# Minibinder variants against a FlgD Ig-like domain-containing protein

The target was a FlgD Ig-like domain-containing protein from the Cyanobacteriota/Melainabacteria group, possibly one domain of a longer chain. Its site comprised a largely hydrophobic helix near the N-terminus and a patch of strand and loop, both carrying basic residues.

Target sequence: MRFLGQILYNRAMRKISWLLTIFLAVSVINYPNPVSPSTGQVVTFEYTADTTREAFLYIYDMSAKLFLKKSVALAGGTTSHTSWNGYSDYNQLVSNGLYLYQIISPGGQRLGRGKIWVINQ

Starting design, a 90-residue minibinder: NNLSPEEQKREKLKKKLNALLNDLVDEFFDEMKEKGIKFGPKATKEDKKKSDKILMRLLYKYVKRYGVDIEDFDNFFDEKKDEYGIKKPQ

Binder helix 2 lay along the target helix around Y9 and M13. Binder helices 1 and 3 touched that helix too, and also reached the target's patch around Q109. All structures and outcomes here were computed, so they reflect a model's reading of the interface and no laboratory measurement.

## Variant 1: L59P

L59P was predicted to weaken binding relative to the starting design. In binder helix 2, L59 had nestled among target Y9, A12, M13 and I16, and with proline there the binder could not be placed reliably. Proline has a shorter reach than leucine and cannot donate a backbone hydrogen bond, so it probably disturbed both the packing and the helix.

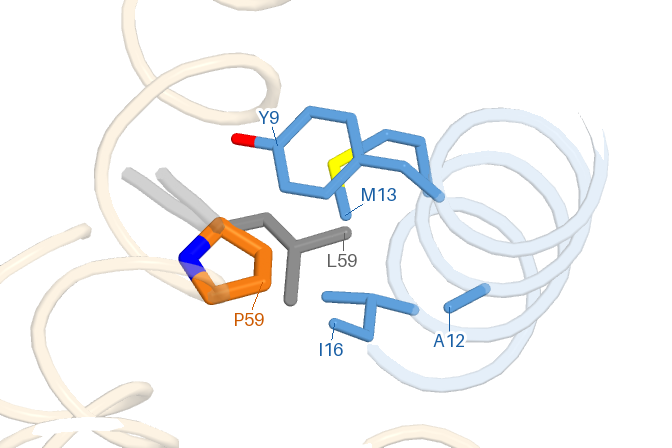
L59P beside target Y9, A12, M13 and I16, with the old side chain gray, the new one orange and target residues blue. Dashes in these pictures mark polar contacts in a single prediction; a bond that most other predictions lack is treated as absent in the text.

## Variant 2: D74Q

With D74Q in the binder, the computed result was about the same binding. In binder helix 3, D74 had formed salt bridges with target R11 and K15, whereas glutamine rested against target I16. The pose shifted: binder D52 paired with target R14, while binder V25 and F28 left target L20. These gains and losses may have cancelled, and the edit was not kept.

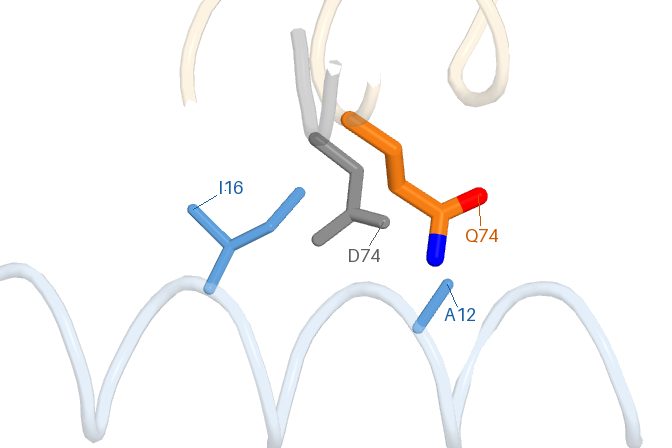
D74Q near target A12 and I16, with the old binder overlaid on the new pose.

## Variant 3: L21T+L59W

L21T+L59W counted as a loss for predicted binding. In binder helix 1, L21 had touched target Q109, while binder L59 had sat against the target helix. The variant gave no dependable complex. Tryptophan may have been too bulky for the leucine's space, and threonine suits helices less well than leucine, but neither edit was tried alone.

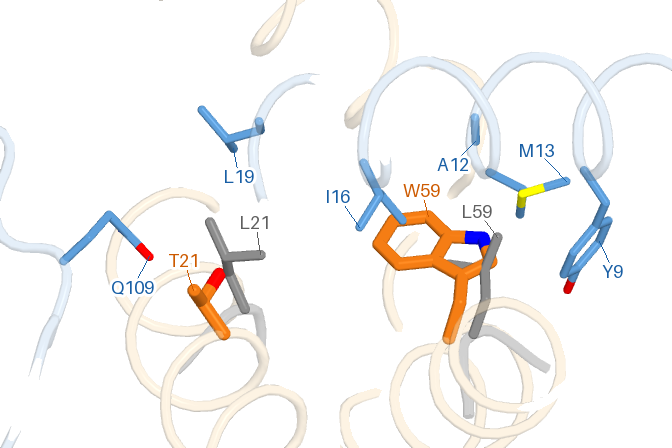
L21T+L59W overlaid on the earlier pose, with target Y9, A12, M13, I16, L19 and Q109.

## Variant 4: D74Y

D74Y, applied to the starting design, yielded a looser binder in the prediction. An aromatic ring replaced the carboxylate that had paired with target R11 and K15, and the binding mode became uncertain. Glutamine had given up the same salt bridges without a net penalty, so the ring's bulk was a likelier cause than the missing charge alone.

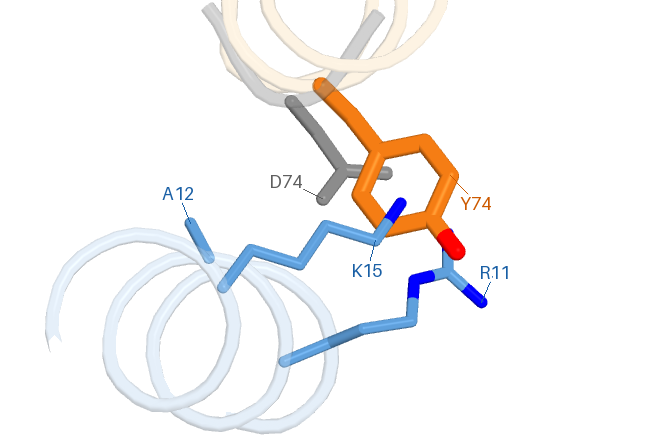
D74Y overlaid on the earlier pose, beside target R11, A12 and K15.

## Variant 5: F39M+V63I

F39M+V63I, set against the best design so far, was modelled as roughly equivalent. Binder loop residue F39 had covered target L20, T21 and L24, of which methionine reached only L24. In binder helix 2, isoleucine kept valine's contact with target Y9. New contacts elsewhere, including binder L21 with target L19, may have offset the narrower loop contact. Neither edit was kept.

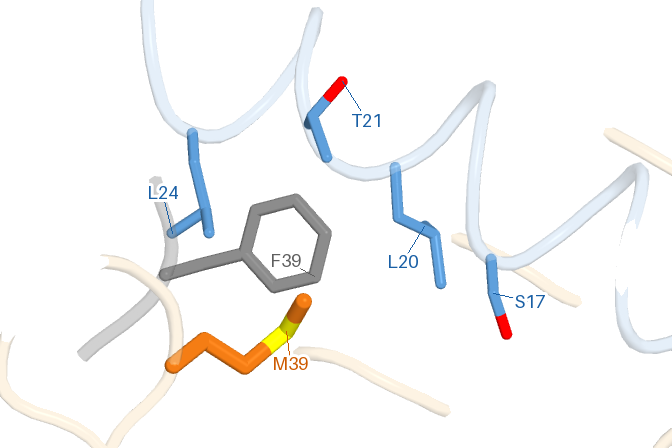
F39M with target S17, L20, T21 and L24.

## Variant 6: K81Q

K81Q was predicted to leave binding essentially unchanged. In binder helix 3, K81 had leaned on target W18, while glutamine only grazed target K15. Elsewhere, binder E83 gained a hydrogen bond to target S105. Exchanging one long polar side chain for another seemed to matter little here, and the starting design stayed in place.

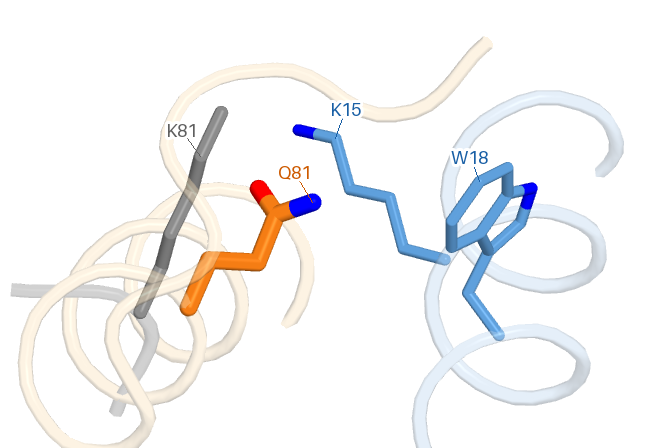
K81Q beside target K15 and W18.

## Variant 7: Y84D

When the binder took on Y84D, the result was a drop in predicted binding. In binder helix 3, Y84 had contacted target L19, F23 and R53 and hydrogen-bonded to target S105, bridging helix and strands. Aspartate left no trustworthy placement. A short, charged side chain was probably a poor substitute for a ring on this partly hydrophobic surface.

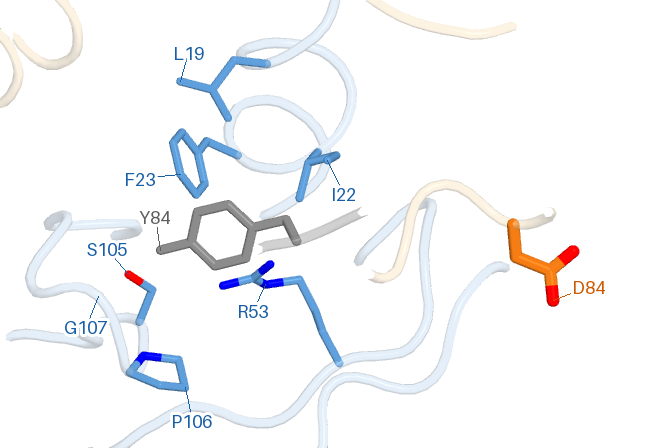
Y84D overlaid on the earlier pose, with target L19, I22, F23, R53 and S105.

## Variant 8: D74F

D74F rated as a setback for modelled binding. The acid that had faced target R11 and K15 became a nonpolar ring, and the complex could not be predicted with confidence. Together with the tyrosine and glutamine results, this suggested that binder position 74 accepted modest polar side chains but not aromatic ones.

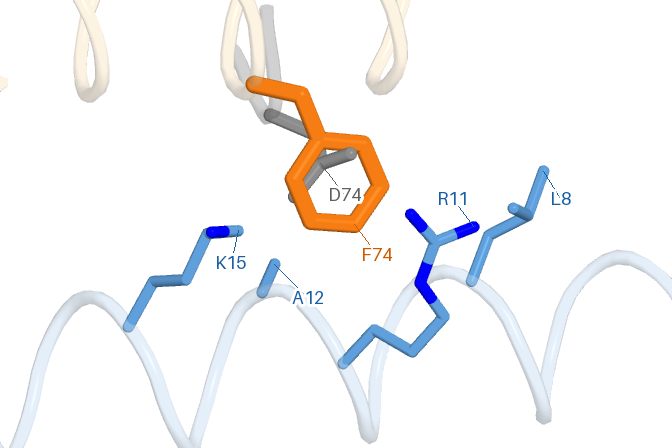
D74F near target L8, R11, A12 and K15.

## Variant 9: F29K

F29K, applied to the starting design, yielded a binder predicted to be far tighter, and it became the best design so far. In binder helix 1, F29 had touched target L20, F23 and L24, of which lysine kept only L24. Binder F77 gained target A12 and binder Y84 gained a backbone hydrogen bond to target R53, while binder D74 lost target K15.

These contacts did not readily explain so large a gain. Possibly the ring had crowded the target helix, whereas lysine could lay its flexible stem against it and turn its charge toward water.

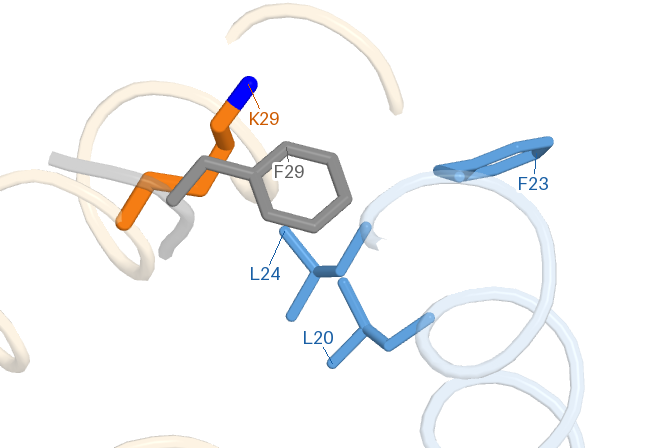
F29K with target L20, F23 and L24.

## Variant 10: K80V+K81L

Compared with the best design so far, K80V+K81L was computed to bind more strongly, and both edits were carried forward. In binder helix 3, valine kept K80's contact with target L19, gave up its hydrogen bond to the target G107 backbone and added target Q109. Binder K81 had only brushed target W18, whereas leucine settled against target K15 and L19.

Hydrophobic side chains plausibly suited target L19, and shedding positive charge may have helped beside a basic surface. The share of each edit was not resolved.

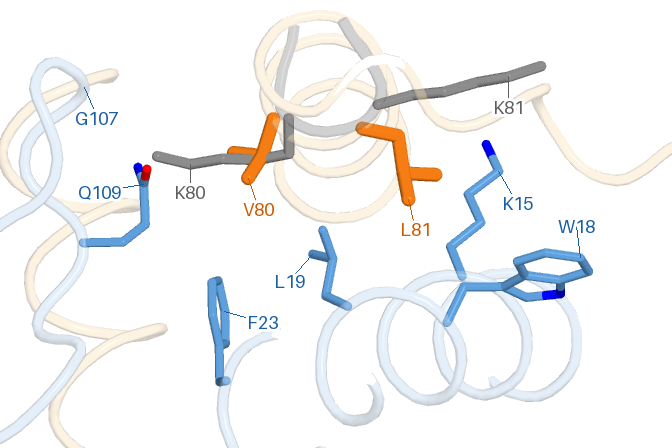
K80V+K81L among target K15, W18, L19, F23, G107 and Q109.

## Variant 11: V25M+V80L

V25M+V80L was expected to weaken binding greatly. Binder V25, in helix 1, had met target L20 and F23, and binder V80 had met target L19 and Q109. No reliable arrangement emerged for the variant. Both replacements were hydrophobic but longer than valine, so overfilling at one or both positions was a reasonable explanation.

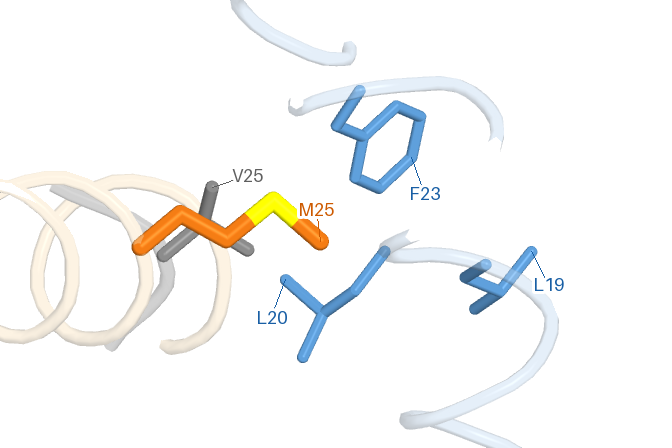
V25M overlaid on the earlier pose, beside target L19, L20 and F23.

## Variant 12: K29W+Y60R

With K29W+Y60R in the binder, the result was a large loss of predicted binding. Binder K29 had touched target L24, while binder Y60, in helix 2, had hydrogen-bonded to target Q6 and rested on target Y9. The variant's placement was uncertain. Crowding by tryptophan would fit the earlier preference for lysine over phenylalanine, although this pair could not separate the two edits.

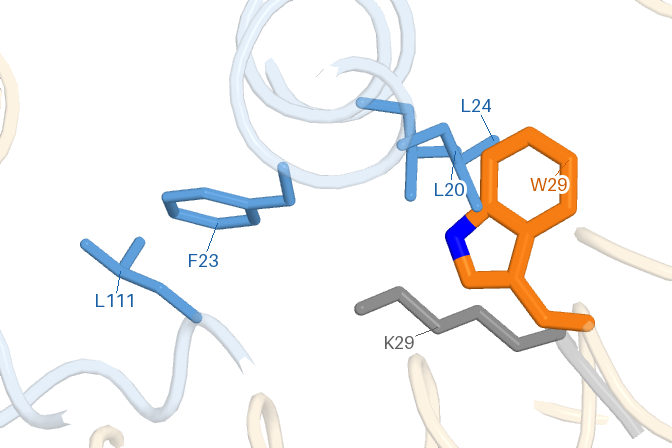
K29W overlaid on the earlier pose, with target L20, F23, L24 and L111.

## Variant 13: N18R+P89D

N18R+P89D counted as a heavy loss for computed binding. In binder helix 1, N18 had hydrogen-bonded to target Q109 and the target G108 backbone, whereas arginine bonded to the target G107 backbone. Binder loop residue P89 had lain against target K15 and W18, but aspartate found no lasting partner, and binder I86 also left target W18. Either the altered hydrogen bonds or the uncovered tryptophan could have been responsible.

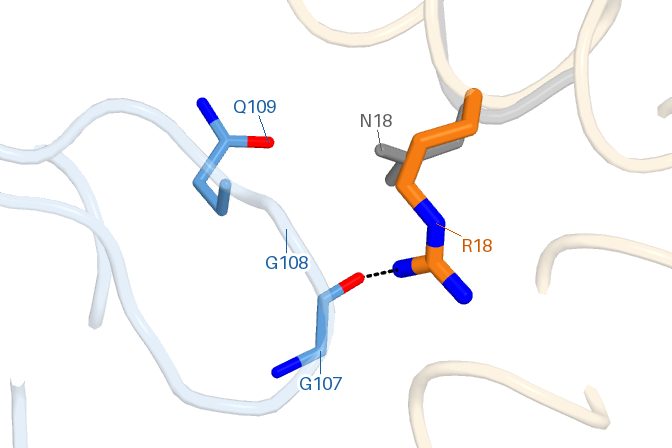
N18R near target G107, G108 and Q109.

## Variant 14: Y60R+Y84F

Y60R+Y84F yielded a binder predicted to be about equal to the best design so far, and was not kept. Arginine preserved binder Y60's contacts with target Q6 and Y9. Phenylalanine lost binder Y84's hydrogen bonds to target S105 and Q109 but still touched both, along with target I22, F23, R53 and L111. The ring therefore seemed more important than its hydroxyl. The result also made K29W the likelier cause of the loss in variant 12.

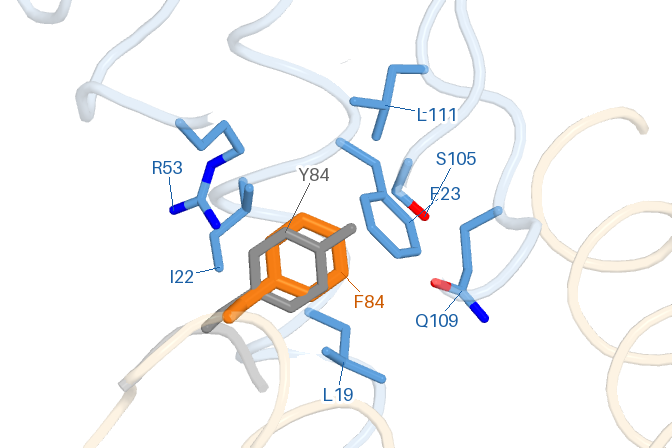
Y84F among target L19, I22, F23, R53, S105, Q109 and L111.

## Variant 15: N22I+F77L

Against the best design so far, N22I+F77L was modelled as weaker. In binder helix 1, N22 had hydrogen-bonded to the backbone of target G108 and R110, whereas isoleucine merely touched target G108. In binder helix 3, leucine kept F77's contacts with target A12, K15 and I16 but lost target L19. Isoleucine's side chain cannot hydrogen-bond, which may have loosened this edge of the interface, where binder N18 also changed partners.

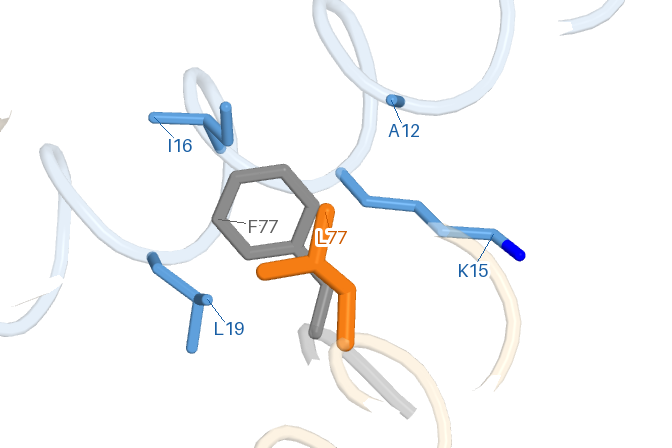
F77L with target A12, K15, I16 and L19.

## Variant 16: D30Q+V63W

D30Q+V63W was predicted to weaken binding sharply. Binder D30, in helix 1, had formed a salt bridge with target R113, and binder V63 had sat against target Y9. The variant produced no convincing complex. Isoleucine had been tolerated at binder position 63 in variant 5, but tryptophan may have been too large, and the lost charge could also have contributed.

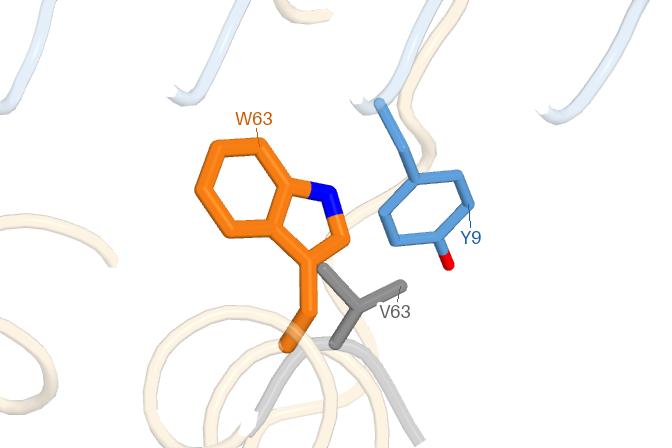
V63W overlaid on the earlier pose, beside target Y9.

## Variant 17: D78K

When the binder took on D78K, the result was a steep fall in computed binding. In binder helix 3, D78 had formed a salt bridge with target K15, whereas lysine held no consistent contact. The pose moved, and binder D23 lost its salt bridge to target R110. Reversing the charge probably turned attraction to target K15 into repulsion.

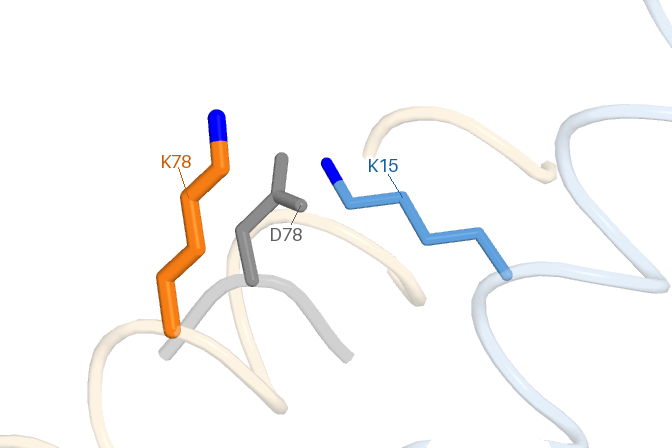
D78K beside target K15.

## Variant 18: L59M

L59M rated as neutral for predicted binding and was not kept. Methionine touched target Y9, A12 and M13 just as leucine had, although binder L55 lost contact with target S17. Unlike proline or tryptophan, methionine is both helix-friendly and close to leucine in size, which likely explained the tolerance.

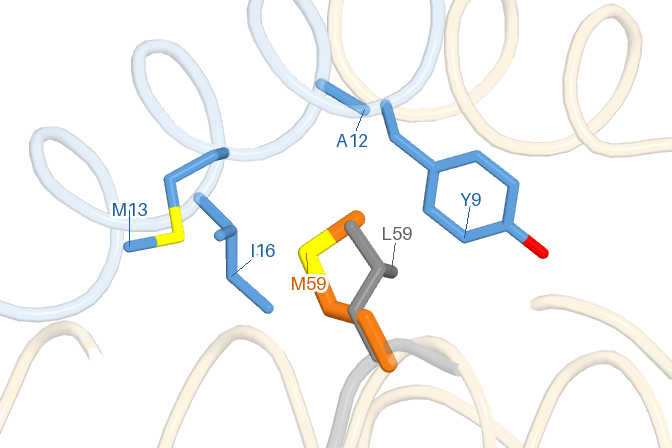
L59M among target Y9, A12, M13 and I16.

## Variant 19: D26E+F77L

D26E+F77L, applied to the best design so far, yielded a tighter binder in the prediction, and both edits were kept. In binder helix 1, glutamate retained D26's salt bridges with target R110 and R113. Binder L77 again held target A12, K15 and I16 without reaching target L19. Binder Y84 picked up that leucine, and binder F73 gained target I16.

Glutamate's extra length may have suited the arginines, or the smaller leucine may have let its neighbors settle, but the contacts did not decide between these. Because F77L appeared in both pairs, N22I became the likelier cause of the loss in variant 15.

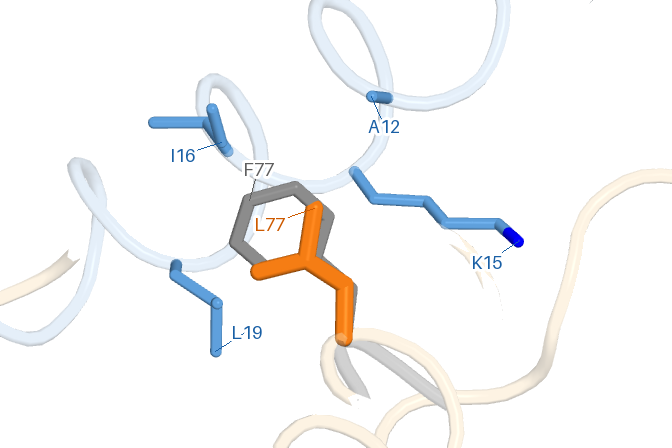
F77L beside target A12, K15, I16 and L19.

## The resulting design

The best design overall was variant 19, which carried D26E+F29K+F77L+K80V+K81L. It was predicted to bind far better than the starting design, and its interface was modelled with confidence.

Final sequence: NNLSPEEQKREKLKKKLNALLNDLVEEFKDEMKEKGIKFGPKATKEDKKKSDKILMRLLYKYVKRYGVDIEDFDNFLDEVLDEYGIKKPQ

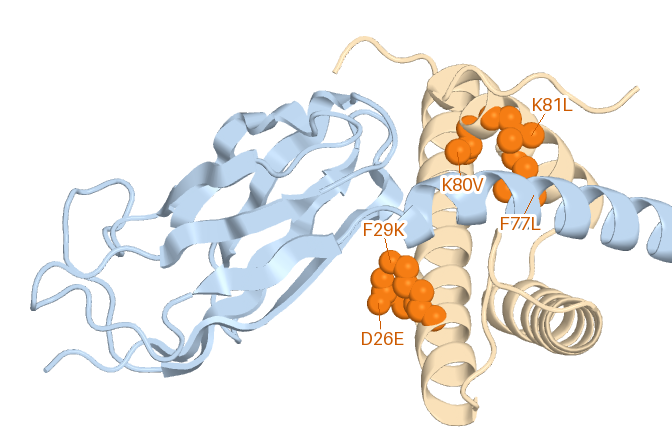
The whole final complex, with the target pale blue, the binder pale orange and side chains that differ from the start as orange spheres.

## What this target wanted from a binder

The predictions favored hydrophobic side chains of moderate size along the target helix. Binder L55, M56, L59 and V63 covered the stretch around target Y9 and M13, with methionine also acceptable at binder position 59. Binder V25, F28 and F39 surrounded target L20, while binder L77, V80 and L81, all introduced in paired edits, lined the face from target A12 to L19. Binder position 84 appeared to need an aromatic ring, whereas position 29 did far better with lysine than with phenylalanine.

Around that core, the favored designs set acids against the target's basic residues: binder D78 against target K15, and binder E26 against target R110 and R113. They also kept binder N18 and N22 for hydrogen bonds to target G108 through R110, and binder position 74 accepted aspartate or glutamine.

On the binder, the predictions argued against proline at 59, aromatic rings at 74, lysine at 78 and aspartate at 84. Paired edits gave less certain warnings against tryptophan at 29, 59 or 63, longer side chains at 25 and 80 together, and replacing N18, N22 or P89.